Nanobody swaps against a MerR family regulator

The target is a MerR family transcriptional regulator from unclassified Clostridioides, possibly just one domain of it: MKYPMDDVSKITNISSSSIRFYEEKDLLLSISSKPSGVRYFCEEDIERLTFIKDLKNAGLSIKDIHECFHLCDMGDDTIDKRIQLFQ

The starting nanobody, numbered sequentially along its chain: QVQLVESGGGLVQAGGSLRLSCAASGSLDNILGEGWYRQAPGKQRELVATILINGPTVYADSVKGRFTISRDNAKNTVYLQMNSLKPEDTAVYYCRHLDLKDRTLSSYWGQGTQVTVSS

The two are predicted to dock like this:
Amino acid sequence: MKYPMDDVSKITNISSSSIRFYEEKDLLLSISSKPSGVRYFCEEDIERLTFIKDLKNAGLSIKDIHECFHLCDMGDDTIDKRIQLFQ
Amino acid sequence: QVQLVESGGGLVQAGGSLRLSCAASGSLDNILGEGWYRQAPGKQRELVATILINGPTVYADSVKGRFTISRDNAKNTVYLQMNSLKPEDTAVYYCRHLDLKDRTLSSYWGQGTQVTVSS
């Protein structure tokens, strides 16, 4: 399901400017689909935004959040090894 | 694909302690983090504590210094040690397991365990 910016902002209680900031920081998953100047988000983006909000409210910096997601990005072979070691 | 079994809740007097456990099973290769949320009657579910795959632990301000999250990697079990409990800590506590695989974030939740702190 696709959500416009206003719906995402209402669902997450995150401002549109913060959502745009997180998108620019590469923290959102489904930014690959933007029809003709209108932003749409998927359910996975709502999950990401909610988690980001929780971590920020608990005092974690955006840099630390970005590092966490970046380490877990599917294109990083070393993250797969680190995930296995976490077990 | 991830199953979570929570335990350790119950009734305790103010000032007391409880230890919650959350055992994870299933497909655990893509963990991003694990943690605890709670929901009191009539309130929104809130983060209590989380441990992230890259090392950080984070805590809500309301529990800092009183609660400790830890993980036994051999048992795939995350714990929440709750000390100096207050009636305000009364809630259903939910374990959360987060996966990130192929750019897809997936949350898995336990069924919840009740914690009741009497004055």

Nothing here has been tested at the bench, and all structures and binding effects are a model's predictions.

1. What happens with P to R at position 56, in CDR2, and L to F at position 105, in CDR3? The mutant ranks better than the starting design and becomes the reference, the best design so far. R56 keeps the proline's contact with target L60 and adds a salt bridge to target D64. The leucine lay against target E44, E47 and R48, while the broader F105 ring also reaches F51 and F69, and its backbone hydrogen-bonds to E44. Either the charge pair or the aromatic packing could account for the gain.

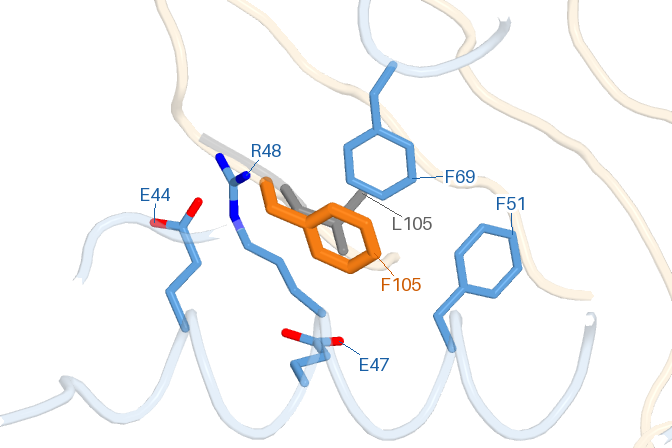
L to F at position 105 beside target E44, E47, R48, F51 and F69, with the old side chain gray, the new one orange and target residues blue. Throughout, dashed lines are the polar contacts of just the one model drawn; the discussion ignores those that don't recur across predictions.

2. How does the nanobody take D to T at position 29, in CDR1, with R to N at position 103 and T to R at position 104, in CDR3? Predicted binding is greatly improved, and all three swaps enter the reference. N103 gives up the arginine's contacts with target D26, L28 and L29 but adds a side-chain hydrogen bond to target R48. Where threonine only grazed the surface, R104 lies along target L29 and forms a salt bridge with E44. The binder's T29 loses a backbone bond to target R82. The positive charge may be better placed at 104, though no swap is tested alone.

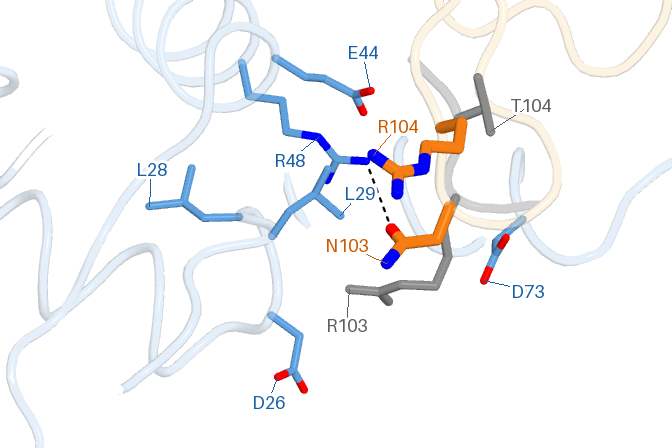
R to N at position 103 and T to R at position 104, with target D26, L29, E44 and R48.

3. What comes of I to K at position 31, in CDR1, and R to K at position 104? This mutant scores below the reference. Either residue at 31 only brushes target C72. K104 keeps the positive charge but loses the salt bridge to target E44 and the contact with L29, which suggests that arginine's longer reach and flat tip matter here.

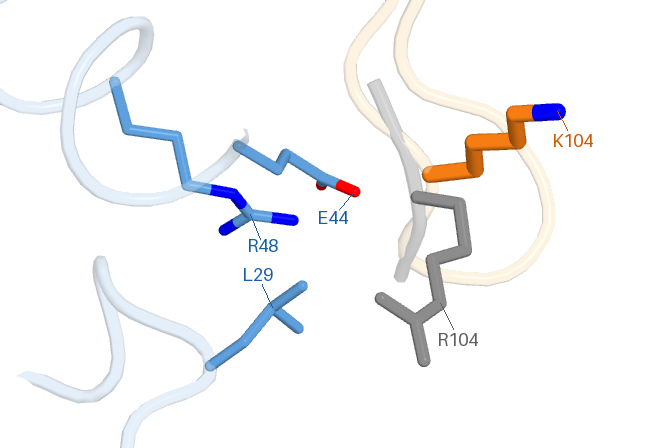
R to K at position 104, near target L29, E44 and R48.

4. And Y to S at position 59, in CDR2, with R to I at position 96, in CDR3? The result is expected to be a weaker binder, so the reference stands. Position 59 hardly meets the target before or after. R96 formed a salt bridge with target E47, whereas the uncharged isoleucine finds no lasting partner, making this the likelier cause.

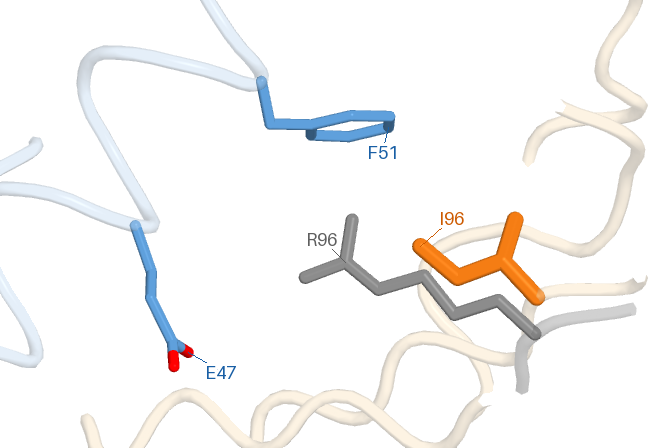
R to I at position 96, with target E47 and F51.

5. What follows from E to L at position 34, in CDR1, I to V at position 53, in CDR2, and L to I at position 98, in CDR3? Predicted binding is about unchanged, and the reference is kept. Position 34 makes no consistent contact either way. V53 still rests on target C68, L71 and C72, although it no longer touches R82, and I98 meets target F51 as leucine did. These conservative swaps seem to preserve most of the hydrophobic fit.

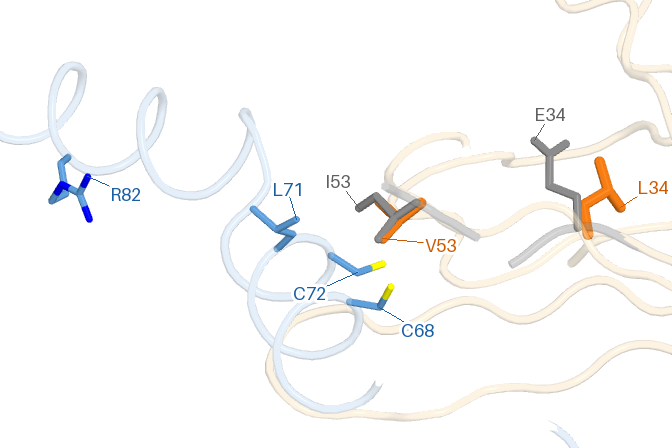
I to V at position 53 and E to L at position 34, with target C68, L71, C72 and R82.

6. What if I to V at position 53 comes instead with D to T at position 99, in CDR3? The mutant ranks better, and both swaps are carried forward. V53 holds the same hydrophobic patch, and its backbone now hydrogen-bonds to target R82. Position 99 stays out of regular contact, but the binder's nearby L100 and the backbone of D102 both engage target D73. Since valine brought no net gain in the previous mutant, removing the aspartate may help the loop settle near this acidic residue.

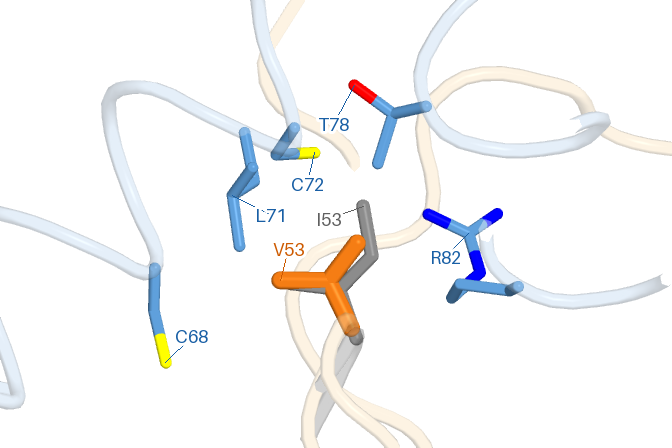
I to V at position 53, among target C68, L71, C72, T78 and R82.

7. How do L to I at position 52, in CDR2, L to T at position 100, in CDR3, and F to E at position 105 fare together? They score far below the reference and are dropped. I52 loses target L55, and T100 trades contact with target F69 and D73 for a hydrogen bond to R48. E105 forms a salt bridge with R48 but gives up the ring's contacts with E47, F51 and F69. The new polar bonds apparently cannot repay the lost hydrophobic cover.

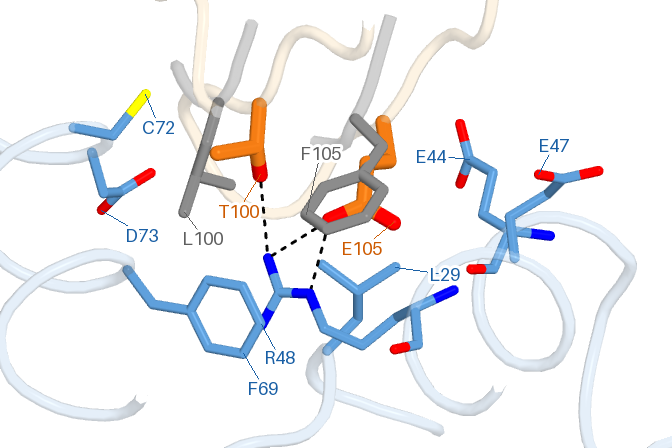
F to E at position 105 and L to T at position 100, with target E44, R48, F69 and C72.

8. What is the effect of N to R at position 103, F to L at position 105 and S to T at position 106, all in CDR3? Predicted binding is reduced, and the reference stays. R103 regains target D26, L28 and L29 but lacks asparagine's side-chain bond to R48, and the binder's R104 loses its contact with L29. L105 falls short of target F51 and F69, while position 106 has no regular partner. Competition between the arginines and the missing ring are both plausible costs.

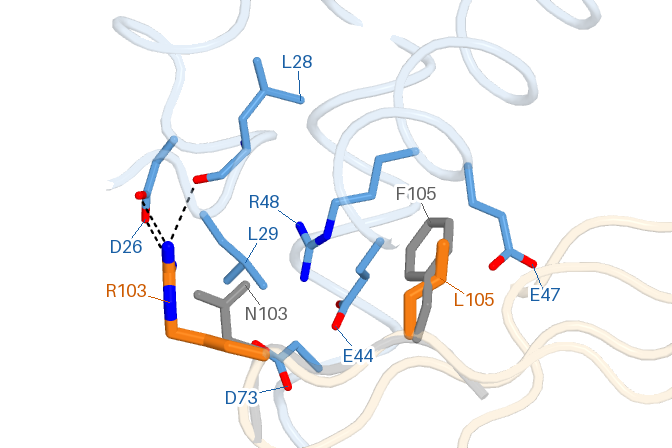
F to L at position 105 and N to R at position 103, with target D26, L29, E44, E47 and R48.

9. Where do V to T at position 53, F to L at position 105 and S to R at position 107, in CDR3, leave the design? It ranks far worse, and none is kept. The nanobody shifts on the target. T53 hydrogen-bonds to the backbone of target C68 but loses the bond to R82, and L105 retains only target E44 and E47. R107 replaces serine's hydrogen bond to E47 with a salt bridge, while the binder's R96 loses its own, so one charge pair seems merely to displace another.

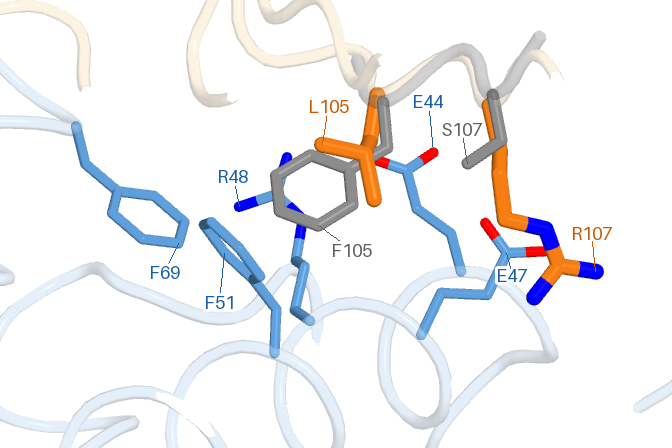
F to L at position 105 and S to R at position 107, with target E44, E47, R48, F51 and F69.

10. What about Y to R at position 59 with R to S at position 104? A weaker binder is expected, so the reference holds. Position 59 again just skims target A58. Serine is too short to lie along target L29 and has no charge to offer E44, which points to 104 as the probable source of the loss.

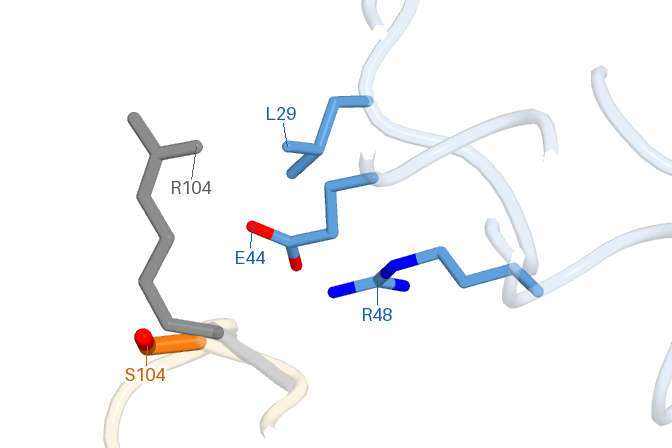
R to S at position 104, near target L29, E44 and R48.

11. What do L to K at position 98 and S to N at position 107 bring? Predicted binding is sharply reduced, and both are discarded. K98 still touches target F51 and adds a salt bridge to E47, while N107 hydrogen-bonds to E47 as serine did. The binder's R96, however, loses its bridge to that glutamate. Lysine may be competing for it while placing a charge beside a hydrophobic ring.

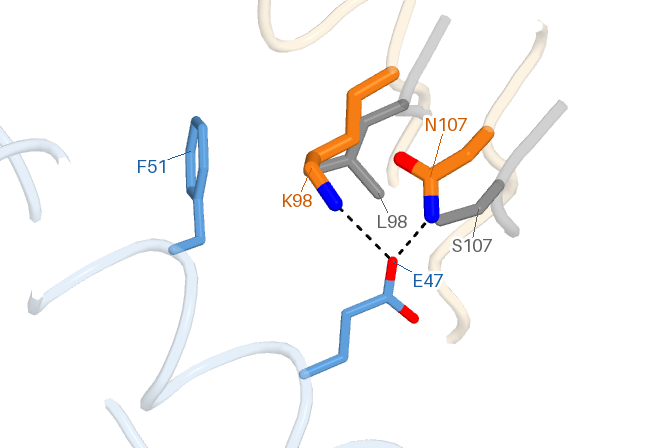
L to K at position 98 and S to N at position 107, with target E47 and F51.

12. How does the design respond to R to P at position 56 and R to T at position 104? It scores far below the reference, which remains in place. Proline keeps neither target L60 nor the salt bridge to D64, and threonine loses target L29 and the bridge to E44. The drop fits a role for these arginines but does not reveal their separate shares.

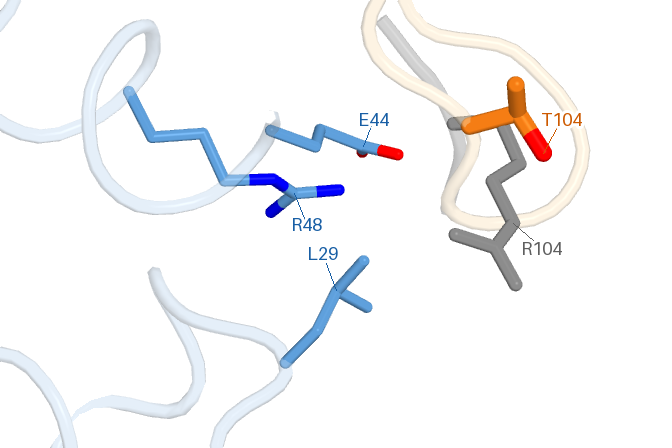
R to T at position 104, beside target L29, E44 and R48.

13. What results from L to W at position 32, in CDR1, and L to Y at position 52? The mutant ranks far worse and is set aside. L32 sat among target F51, C68, F69 and C72, with L52 against L55 and C68. The new complex cannot be placed reliably, so its contacts are unknown, but two large rings may overfill this part of the interface.

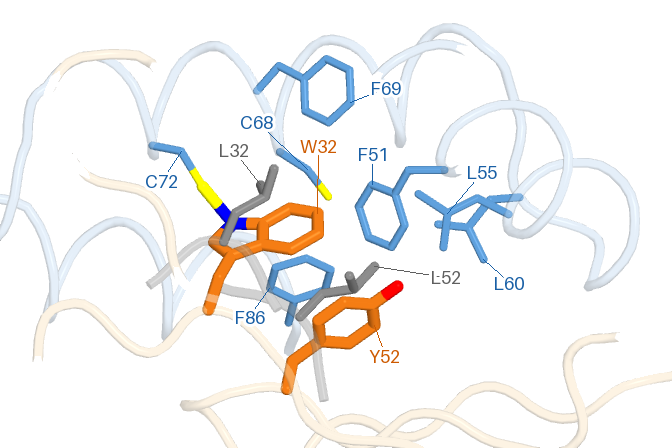
L to W at position 32 and L to Y at position 52, with target F51, L55, C68, F69 and C72.

14. And if L to W at position 32 is paired with V to Y at position 58, in CDR2? This is expected to be a much weaker binder, leaving the reference as it is. The binder's V58 had rested on target L55 and L60, and the mutant's placement is again too uncertain to read. Tryptophan is the shared suspect, although each time a new tyrosine comes with it.

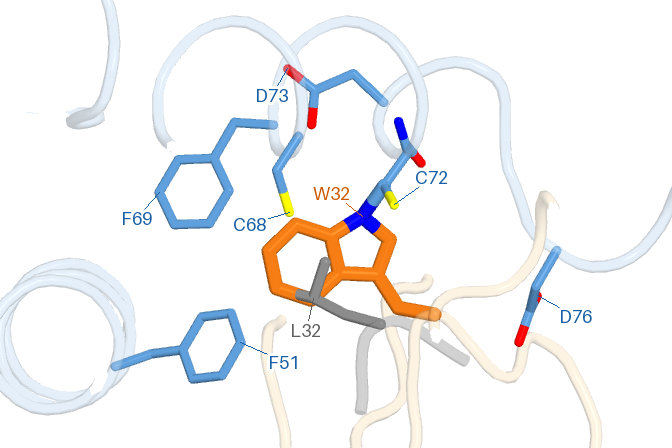
L to W at position 32, with target F51, C68, F69 and C72.

15. What happens with L to F at position 32 and F to H at position 105? Predicted binding is greatly reduced, and neither swap is retained. F32 touches the same target residues as leucine, so its contacts show no obvious fault. The more polar H105 gains a side-chain hydrogen bond to target E44 but leaves F51 and F69, and the binder's R96 loses its bridge to E47. Lost aromatic packing is a likely contributor, though crowding at 32 is possible too.

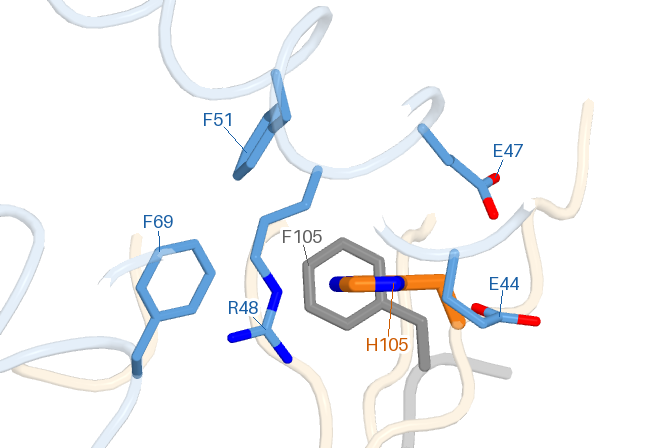
F to H at position 105, among target E44, E47, R48, F51 and F69.

16. How do T to V at position 50, in CDR2, N to S at position 103 and F to R at position 105 compare? The mutant ranks far worse than the reference and goes no further. V50 picks up target F51, where threonine only brushed L55. But S103 loses the hydrogen bonds to target R48 and D73, and R105 keeps no stable contact. The loosening of CDR3 probably outweighs the small hydrophobic addition.

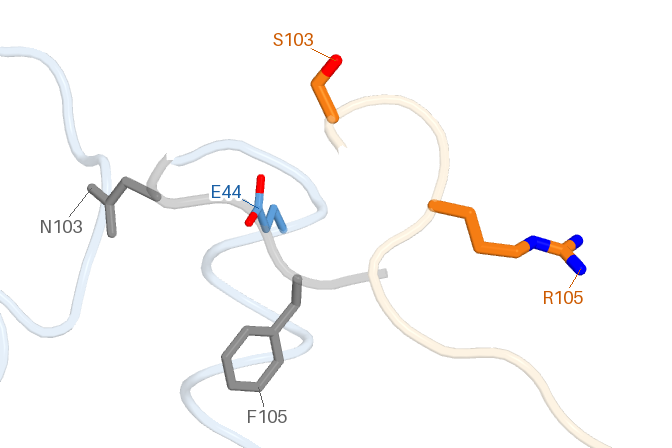
F to R at position 105 and N to S at position 103 near target E44, with the old binder overlaid on the new pose.

17. What comes of L to V at position 98 and L to K at position 100? The pair scores below the reference and is not adopted. V98 still meets target F51. K100 forms a salt bridge with target D73 but loses C72 and brings its charge close to R48, and the binder's N103 loses its side-chain bond to that arginine. Repulsion and poorer packing may outweigh the new bridge.

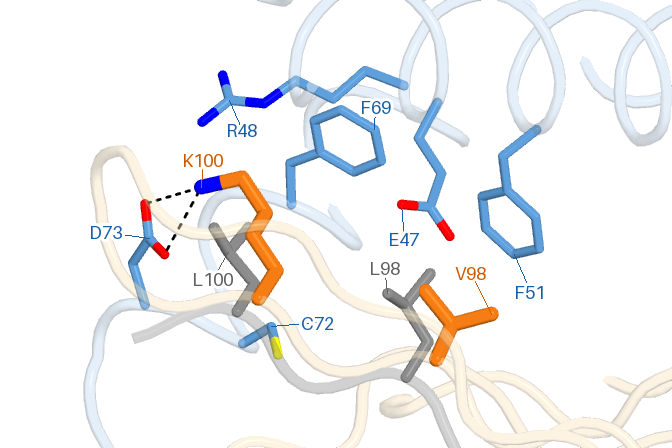
L to K at position 100 and L to V at position 98, with target R48, F51, F69, C72 and D73.

18. What is the outcome of N to K at position 30, in CDR1, and N to Y at position 103? A much weaker binder is expected, and the reference is unchanged. K30 hydrogen-bonds to the backbone of target G75 instead of C72. Y103 leans on target L29 and keeps its backbone bond to R48, but loses the side-chain bond and the link to D73. The binder's R104 also leaves L29, perhaps displaced by the ring.

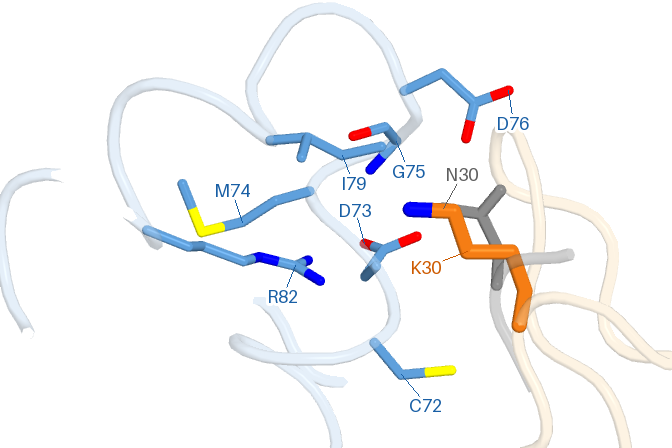
N to K at position 30, with target C72, D73, M74 and G75.

The best design overall is mutant 6, which ranks far better than the start and has a confidently modelled interface. It carries T29, V53, R56, T99, N103, R104 and F105: QVQLVESGGGLVQAGGSLRLSCAASGSLTNILGEGWYRQAPGKQRELVATILVNGRTVYADSVKGRFTISRDNAKNTVYLQMNSLKPEDTAVYYCRHLTLKDNRFSSYWGQGTQVTVSS

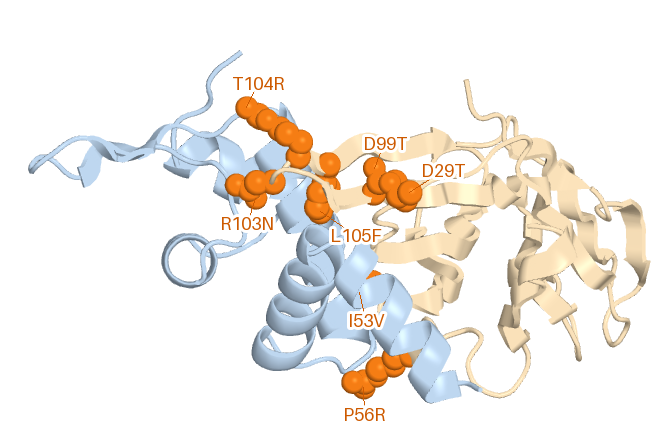
The whole final complex, with the target pale blue, the binder pale orange and side chains that differ from the start as orange spheres.

The predictions favor a binder that covers the hydrophobic face of the target's helices, around F51, L55, C68, F69, L71 and C72. On the binder, this means leucine at 32, 52 and 100, valine at 53 and 58, leucine or a similar side chain at 98, and phenylalanine at 105 to reach target F51 and F69. Around that core they favor arginine at 56, 96 and 104, paired with target D64, E47 and E44 respectively. Compact polar residues complete the rim, with the binder's N103 bonding to target R48, S107 to E47 and N30 to the backbone of C72.

The predictions disfavor large rings at binder positions 32, 52 and 58, polar or charged residues at 98, 100 and 105, and replacing R104, even with lysine. Extra positive charges that compete with R96 for target E47 also look costly, and a new salt bridge does not appear to make up for lost packing. Because every mutant combines swaps, each of these preferences is an inference from the pattern across them.